# Reading a Nanobody Interface, One Design at a Time: A Bacterial DUF4288 Domain-Containing Protein

The target is a DUF4288 domain-containing protein from Bacteria; the sequence shown may be one domain of it.

Target: MNSYSVRCIFEVPKEHSNKSAFLYEERITIWRAKDIDEAIDKAAEEAEIYADSNSLSYTGLAQAYWMFTKTDLDGVEVFSLMRESGLKTDDYLDAFFSTGNERQKGMDLPEPL

Starting nanobody, numbered sequentially along the chain: QVQLVESGGGLVQAGGSLRLSCAASGRTDNILLTGWFRQAPGKERESVAAIIHSNDSTHYADSVKGRFTISRDNSKNTVYLQMNSLKPEDTAVYYCAALVIGDDPYGTITDYWGQGTQVTVSS

This is the structural model for those sequences.
Amino acid sequence: MNSYSVRCIFEVPKEHSNKSAFLYEERITIWRAKDIDEAIDKAAEEAEIYADSNSLSYTGLAQAYWMFTKTDLDGVEVFSLMRESGLKTDDYLDAFFSTGNERQKGMDLPEPL
Amino acid sequence: QVQLVESGGGLVQAGGSLRLSCAASGRTDNILLTGWFRQAPGKERESVAAIIHSNDSTHYADSVKGRFTISRDNSKNTVYLQMNSLKPEDTAVYYCAALVIGDDPYGTITDYWGQGTQVTVSS
Repeated sequence: MNSYSVRCIFEVPKEHSNKSAFLYEERITIWRAKDIDEAIDKAAEEAEIYADSNSLSYTGLAQAYWMFTKTDLDGVEVFSLMRESGLKTDDYLDAFFSTGNERQKGMDLPEPL
Repeated sequence: QVQLVESGGGLVQAGGSLRLSCAASGRTDNILLTGWFRQAPGKERESVAAIIHSNDSTHYADSVKGRFTISRDNSKNTVYLQMNSLKPEDTAVYYCAALVIGDDPYGTITDYWGQGTQVTVSS
């Protein structure tokens, strides 16, 4: 068992944001998992529950990082940041959250490192 | 980028108390969590307690619940581990570690570790 952090991105519905800008949440959770694929699956499933519970829309993005440090934390939020943007969801994700396609759900980010 | 220094270790009788300190310096505003870890001779390093910097929520290993308390003093960039009702099996080198989110466009997550402080509990 290893520890992974997973970044998920959420969209706030229009009725809860101003109409000239879009509102997004960047959220990082920590998981116990045997590999990166399991960590992504666990985090994405929790992201759907989190979105439903908080009246958000989950974008489908899940970016997982292997942690050197093994922790007992499993399903624990460690970071949440709200950002306003003029970009629609796909453009927002492309501009700020690029990753390899094999490590994410529902996003194609071609931006080079 | 972040430096951590532990202090407060030592020799104590079973049933006694110690308070460990983890002083952070450098770029401390990007720390997501600070945790205490321990490693006894011949054993793997295990987590003991963690505190989430955004909301001060705390998490504990089952073996220390009710005996250990993690806390944070943001004004001093210091995280504490209050250890009460100490047992010989708590003997270990105690490390603090911080999980940090970077400033890069992708928010790279890294960890930083202190050098460790010895805690010895005699029966």

Every structure and every verdict on binding below is a computer prediction, and none has been measured in the laboratory.

## 1. L32F and G107N

This design makes two substitutions in the starting nanobody: L32F in CDR1 and G107N in CDR3. It underperforms the start in silico, so the start remains the best design so far. Leu32 rests against the target's strand residues Val78 and Phe79. Phe32 keeps both and adds the target's Ile28. At 107, the backbone hydrogen bond to the target's Arg7 survives, and the Asn side chain adds one to the backbone of the target's Phe96. Nearby, Ile52 of the binder loses its contact with the target's Val76. The contacts mostly grow, so they do not explain the drop, and the two substitutions cannot be separated.

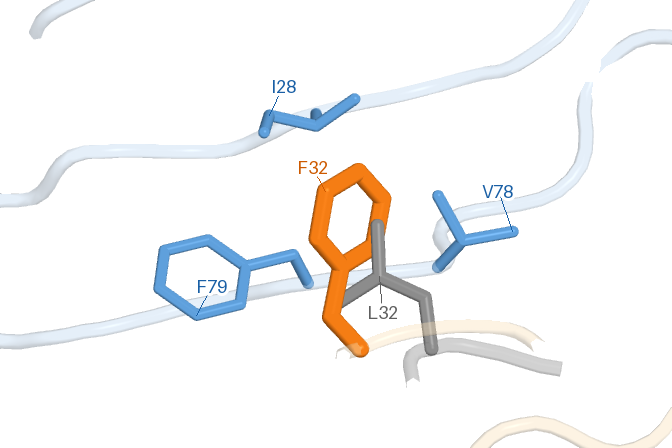
L32F beside the target's Ile28, Val78 and Phe79. Dashes in these pictures mark polar contacts in a single prediction; some don't hold up in repeat predictions, and the text doesn't count them.

## 2. L99S and I101G

Two CDR3 substitutions are made in the start: L99S and I101G. Computed binding goes down by a large margin, and the start is kept. Leu99 sits against the target's Met67, and Ile101 against the target's Phe79. With Ser99 and Gly101, the model can no longer place the binder with any certainty, so there are no new contacts to read. A likely reason is that both substitutions remove greasy bulk that faced hydrophobic target residues. Which loss matters more is unknown.

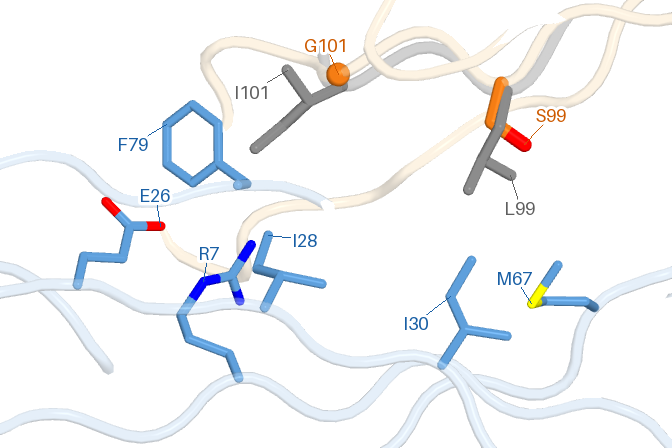
I101G and L99S, laid onto the earlier design's pose, near the target's Arg7, Glu26, Ile28, Ile30, Met67 and Phe79.

## 3. P105A and G107S

This design carries P105A and G107S, both in CDR3. The modelled interface neither clearly improves nor deteriorates, and the start stays in place. Pro105 only grazes the target's Phe96, and Ala105 has no lasting contact at all. Ser107 keeps the backbone hydrogen bond to the target's Arg7 that Gly107 made. Little was at stake at 105, and the bond at 107 comes from the backbone, which may be why the pair changes so little.

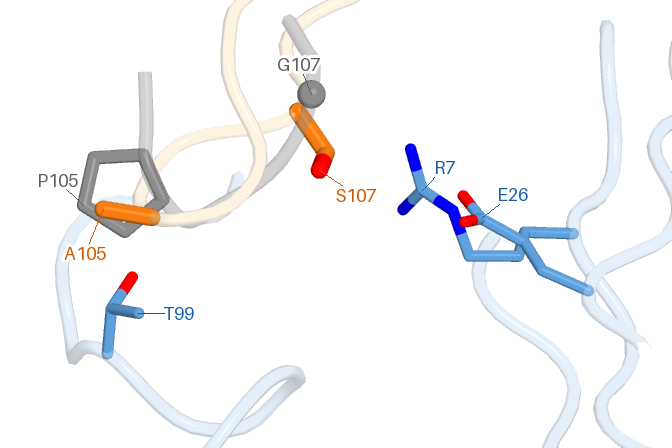
G107S and P105A near the target's Arg7, Glu26 and Thr99.

## 4. Y106A

A single CDR3 substitution, Y106A, is made in the start. Computed binding holds level, and the start is kept. Tyr106 reaches the target's Arg7 through a backbone hydrogen bond. Ala106 keeps that bond and touches the target's Thr99. The recorded contact did not depend on the Tyr side chain, so its removal plausibly costs little.

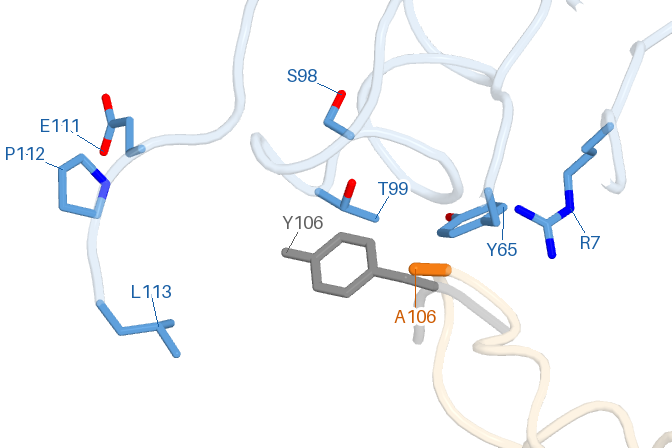
Y106A near the target's Arg7, Tyr65, Ser98, Thr99, Glu111, Pro112 and Leu113.

## 5. Y106F

The same position now receives Phe in place of Tyr: Y106F, again in the start. In silico the design performs on a par with the start, which is not replaced. The backbone hydrogen bond to the target's Arg7 persists, and the Phe ring gains contact with the target's Arg103. That extra contact brings no clear predicted benefit. Like Y106A, this result suggests that the side chain here is not critical.

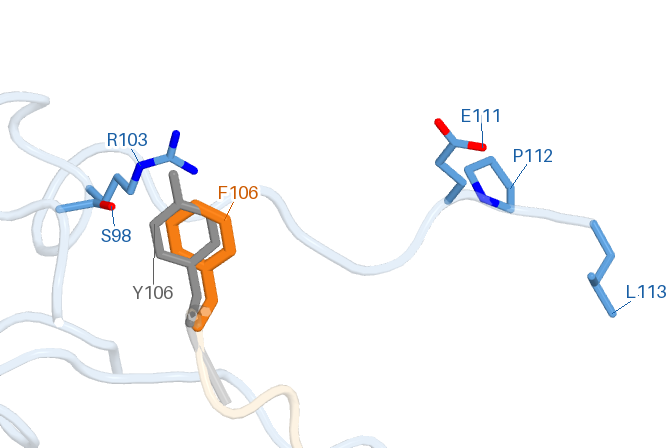
Y106F near the target's Ser98, Arg103, Glu111, Pro112 and Leu113.

## 6. L33Y and S54T

The start receives L33Y in CDR1 and S54T in CDR2. There is no clear change in computed binding, and the start is still the best design so far. Leu33 makes only light contact with the target's Ile30, Leu73 and Val78; Tyr33 settles more firmly on Ile30 and Leu73. Thr54, like Ser54, scarcely meets the target, brushing Val78 and Phe79. Elsewhere, the binder's Ile109 trades the target's Ile28 for Tyr65. Such mixed gains and losses fit a level result, though they do not prove its cause.

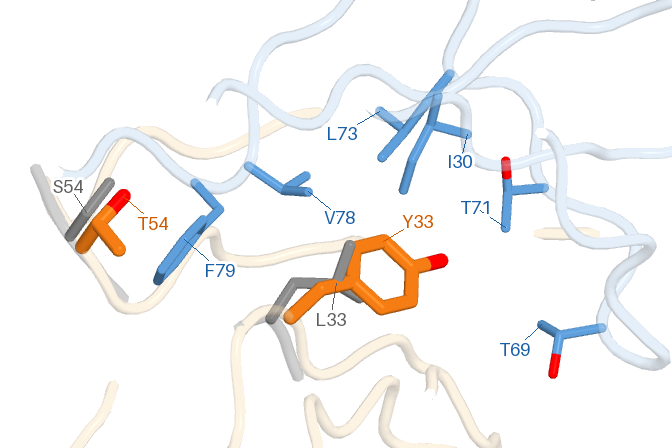
L33Y and S54T near the target's Ile30, Thr69, Thr71, Leu73, Val78 and Phe79.

## 7. S54I and Y106S

This design combines S54I in CDR2 with Y106S in CDR3. It outperforms the start in silico and becomes the best design so far, so Ile54 and Ser106 are carried forward. Ser54 had little contact with the target, whereas Ile54 lies against its Glu77 and Val78. At 106, the backbone hydrogen bond moves from the target's Arg7 to its Tyr65, and the neighboring Pro105 now touches the target's Phe96. A larger hydrophobic side chain beside Val78 may help, but this design alone cannot divide the credit.

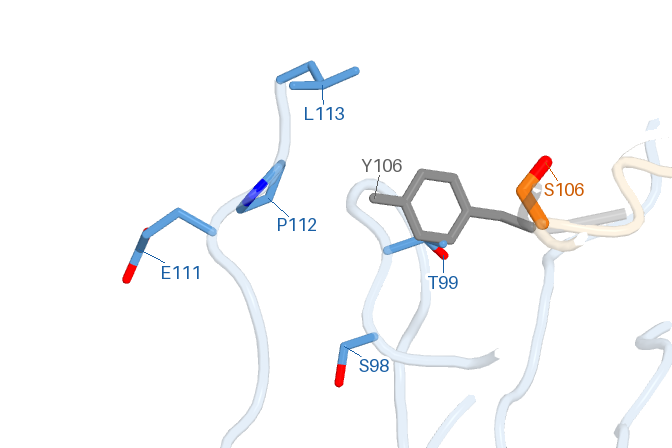
Y106S near the target's Ser98, Thr99, Glu111, Pro112 and Leu113.

## 8. L32I and I54K

L32I in CDR1 and I54K in CDR2 are added to the best design so far. The modelled interface deteriorates, and neither substitution is kept. Ile32 holds the same target residues as Leu32, Val78 and Phe79. Lys54 forms a salt bridge with the target's Glu77 and touches Ser80, but it gives up the contact Ile54 had with Val78. The new charge pairing evidently does not rescue the design. Losing hydrophobic contact at 54 may contribute, though L32I could also play a part.

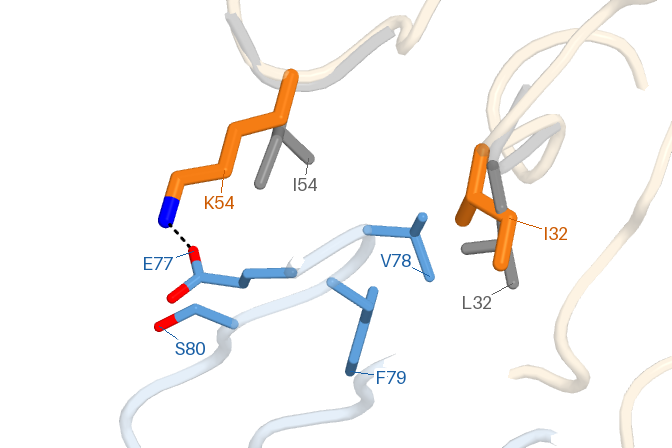
I54K and L32I near the target's Glu77, Val78, Phe79 and Ser80.

## 9. I54P

Only position 54 changes here: I54P, in the best design so far. Computed binding goes down, and Ile54 stays. Ile54 rests on the target's Glu77 and Val78; Pro54 does little more than graze Val78. With no other substitution involved, the drop belongs to this one. The smaller hydrophobic surface of Pro is a plausible reason.

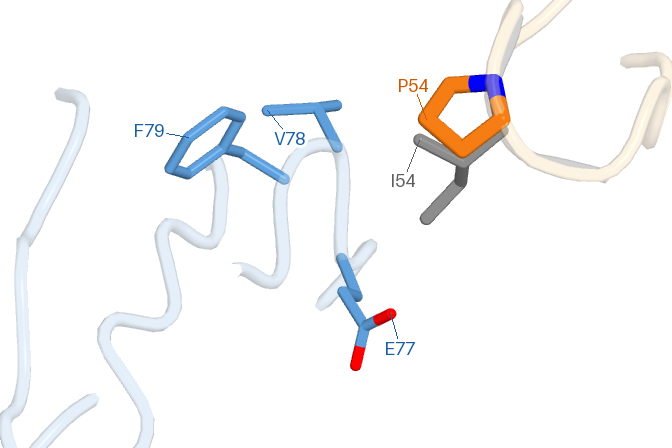
I54P near the target's Glu77, Val78 and Phe79.

## 10. I101L and P105V

Two CDR3 substitutions, I101L and P105V, enter the best design so far. The new design outperforms it in silico and takes its place, carrying Leu101 and Val105 forward. Leu101 contacts the same target residues as Ile101 did, Ile28 and Phe79. Val105 exchanges Pro105's contact with the target's Phe96 for a backbone hydrogen bond to Arg7. That bond may help, but the unchanged contact list at 101 does not rule out a contribution from Leu, so the credit stays shared.

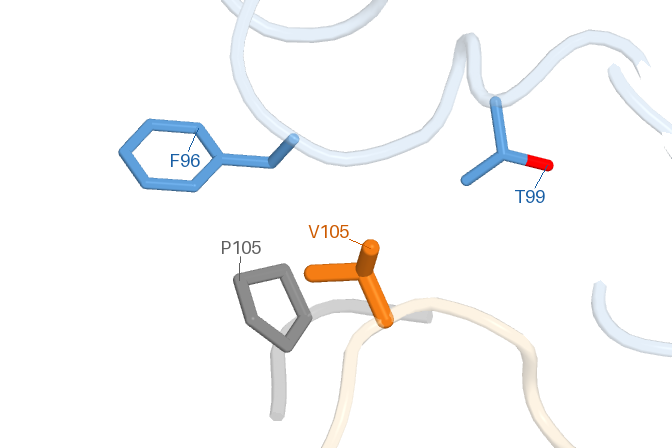
P105V near the target's Phe96 and Thr99.

## 11. T28I

This design makes one CDR1 substitution, T28I. Its computed binding is essentially unchanged, and Thr28 is retained. Neither Thr28 nor Ile28 of the binder has a steady contact with the target. (The target has an Ile28 of its own, which is a different residue.) A position this remote would be expected to have little direct influence.

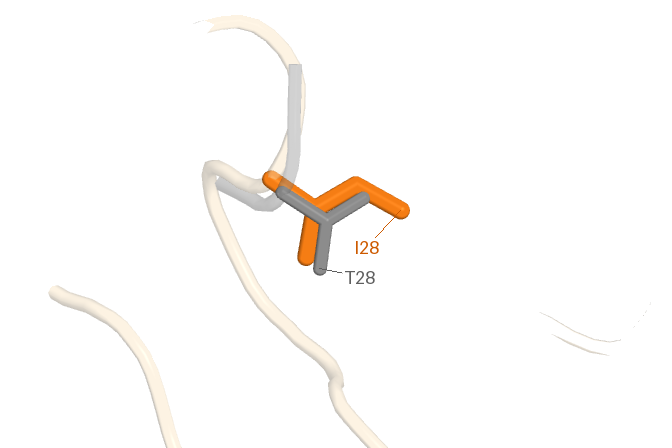
T28I, with no target residue close enough to be drawn.

## 12. S106E

Position 106 changes from Ser to Glu: S106E, in the best design so far. The modelled interface stays about as good as before, and Ser106 is kept. Both residues make the same backbone hydrogen bond to the target's Tyr65. The negative charge adds no recorded contact, consistent with a position where the backbone matters more than the side chain.

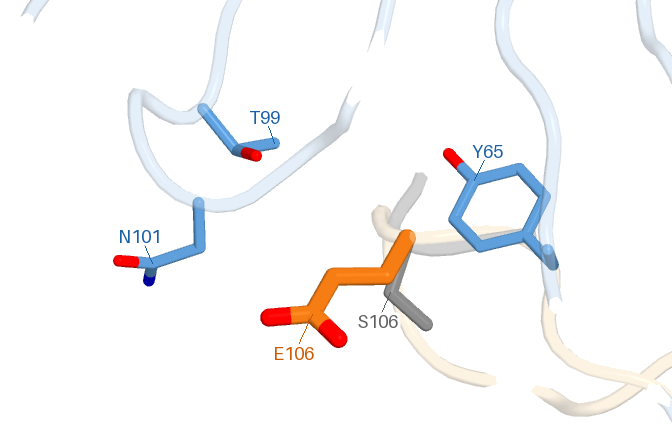
S106E near the target's Tyr65, Thr99 and Asn101.

## 13. L32Q and G107D

L32Q in CDR1 and G107D in CDR3 are made together. Computed binding falls steeply, and both are left behind. Leu32 covers the target's Val78 and Phe79, while Gln32 keeps only Phe79. Asp107 gains a backbone hydrogen bond to the target's Arg7, but Ser106 loses its own to Tyr65, and Ile54 loses Phe79. A polar Gln is probably a poor match for this hydrophobic patch, although the share due to G107D is unknown.

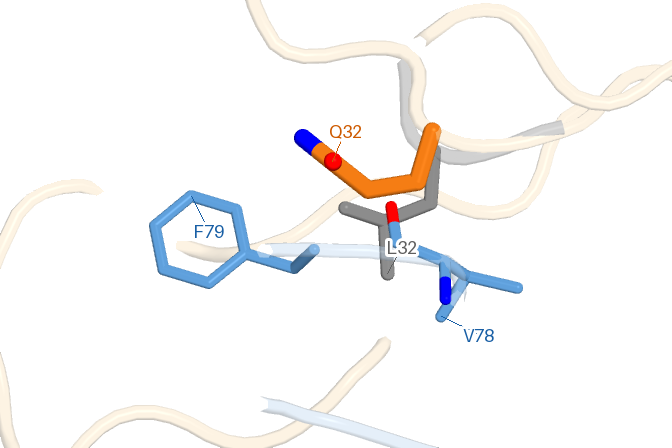
L32Q near the target's Val78 and Phe79.

## 14. I52Y and S106N

The best design so far receives I52Y in CDR2 and S106N in CDR3. The result is a large drop in silico, and Ile52 and Ser106 remain. Ile52 sits against the target's Val76 and Val78, and Ser106 bonds through its backbone to Tyr65. In the variant, the model cannot settle on a reliable placement, so no new contacts can be read. The bulkier, more polar Tyr may fit poorly at 52, but S106N came with it and the cause stays open.

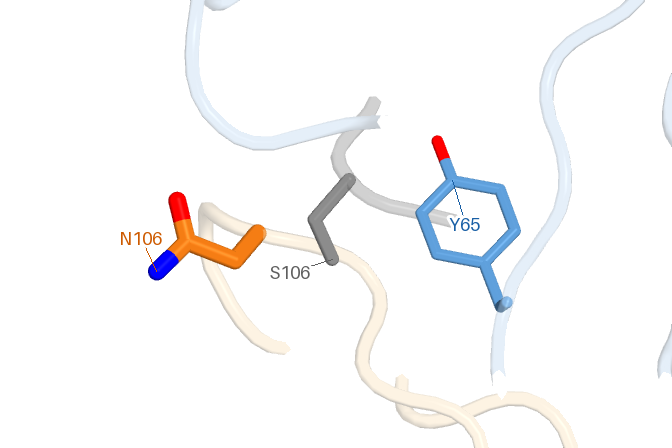
S106N, laid onto the earlier design's pose, near the target's Tyr65.

## 15. I54Y

Position 54 is substituted alone once more: I54Y. The design underperforms the best design so far, and Ile54 stays. Ile54 now touches the target's Phe79 and Ser80. Tyr54 reaches further, meeting Glu77, Val78, Phe79 and Ser80 and hydrogen bonding to Glu77. Yet Leu32 loses Val78, Ile52 loses Val76, and Val105 loses its backbone bond to Arg7. Tyr's larger size may disturb these neighbors; its own contacts alone would not foretell the drop.

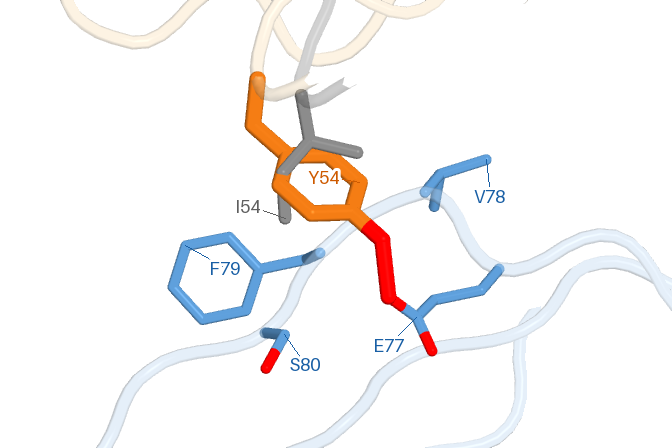
I54Y near the target's Glu77, Val78, Phe79 and Ser80.

## 16. I54T and L101I

I54T in CDR2 is paired with L101I in CDR3. Computed binding drops sharply, and the best design so far is unchanged. Thr54 merely skims the target's Val78, and Ile101 keeps Phe79 but loses Ile28. The binder also settles differently on the target: Ser106 and Gly107 now make backbone hydrogen bonds to Arg7, while the bonds from Val105 to Arg7 and Ser106 to Tyr65 disappear. Reduced hydrophobic contact is a reasonable suspect, but the pair cannot be untangled.

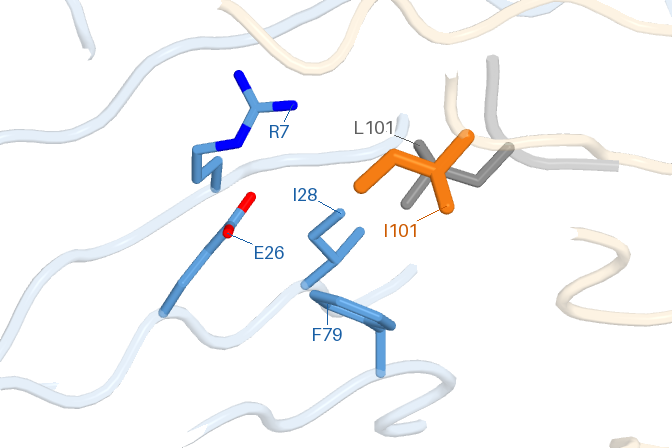
L101I near the target's Arg7, Glu26, Ile28 and Phe79.

## 17. L99F

A single CDR3 substitution, L99F, is made in the best design so far. The modelled interface improves, and Phe99 is carried forward in the new best design. Leu99 touches the target's Thr69; Phe99 spans Met67, Thr69 and Thr71. Leu33 also gains contact with the target's Leu73 and Val78, while Asp111 loses its packing against Thr69. The improvement belongs to this substitution, probably because the larger aromatic side chain covers more of the loop.

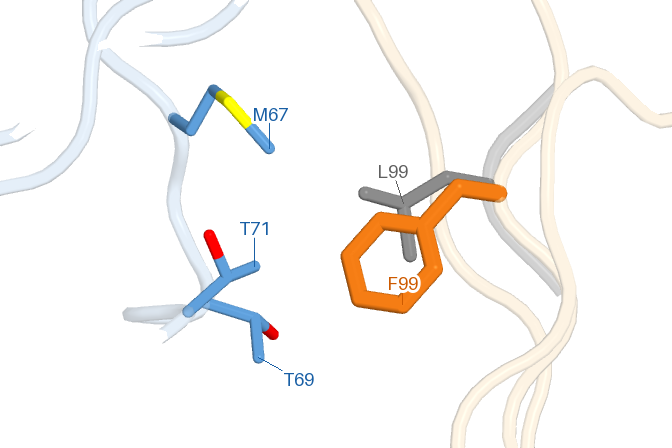
L99F near the target's Met67, Thr69 and Thr71.

## 18. V105P and S106Y

V105P and S106Y, neighbors in CDR3, are made together. Predicted binding shows no clear shift, and Val105 and Ser106 are retained. Val105 touches the target's Thr99, whereas Pro105 only skirts Arg7 and Thr99. Tyr106 keeps the backbone hydrogen bond to Tyr65, touches Tyr65 and Thr99, and hydrogen bonds to the target's Asn101. Leu33, however, loses Val78. The added contacts at 106 yield no net predicted gain.

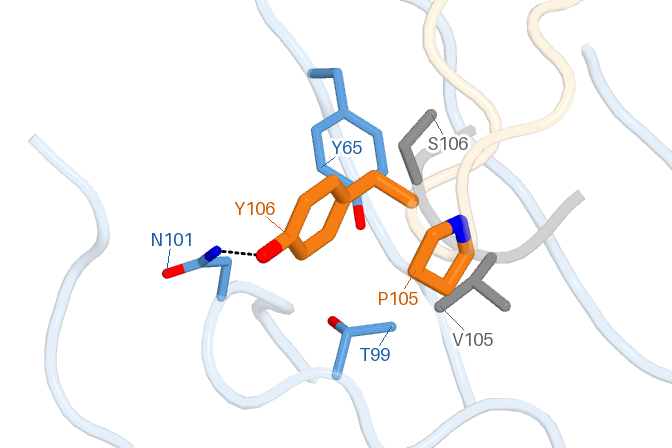
S106Y and V105P near the target's Tyr65, Thr99 and Asn101.

## The best design overall

The L99F design finishes as the best, with computed binding far above the start. It carries S54I, L99F, I101L, P105V and Y106S.

Final nanobody: QVQLVESGGGLVQAGGSLRLSCAASGRTDNILLTGWFRQAPGKERESVAAIIHINDSTHYADSVKGRFTISRDNSKNTVYLQMNSLKPEDTAVYYCAAFVLGDDVSGTITDYWGQGTQVTVSS

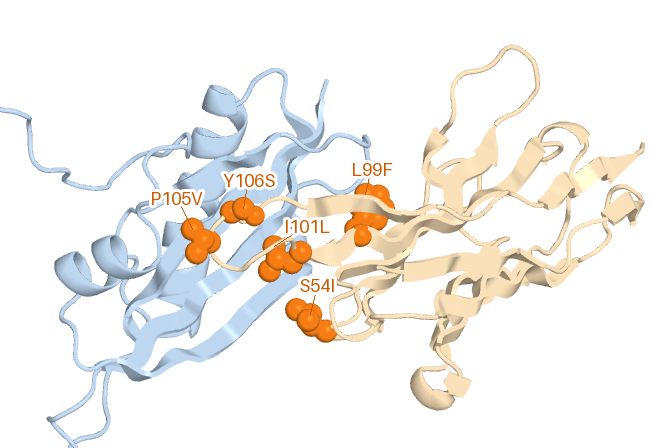
The whole final complex, with the target in pale blue, the binder in pale orange and the side chains that differ from the start as orange spheres.

## What this target wants from a binder

The predictions favor a hydrophobic surface against the target's strand residues Ile28, Val76, Val78 and Phe79, joined to a CDR3 that covers the loop from Met67 to Thr71.

Position 54 gives the clearest lesson. Ile is favored there: Pro and Tyr each do worse alone, and Lys and Thr do worse in pairs when they replace it. A salt bridge or a longer contact list is not enough. At 99, a large aromatic is favored, since Phe improves on Leu by itself.

Leu at 32, Ile at 52 and Leu at 101 are the sensible choices to keep, with more doubt, because every substitution there came with another. Polar Gln at 32, Tyr at 52 and Gly at 101 all appear in designs that fall far behind.

Position 106 tolerates Ala, Phe, Ser, Glu and Tyr, so its backbone contact seems to matter more than its side chain; the poor result with Asn came alongside I52Y. Val at 105 has no proven advantage over Pro, and position 28 offers little to gain.

For this target, the predictions favor filling the hydrophobic patch with side chains of fitting size, and avoiding polar or undersized replacements there, as well as bulk that unsettles neighboring contacts.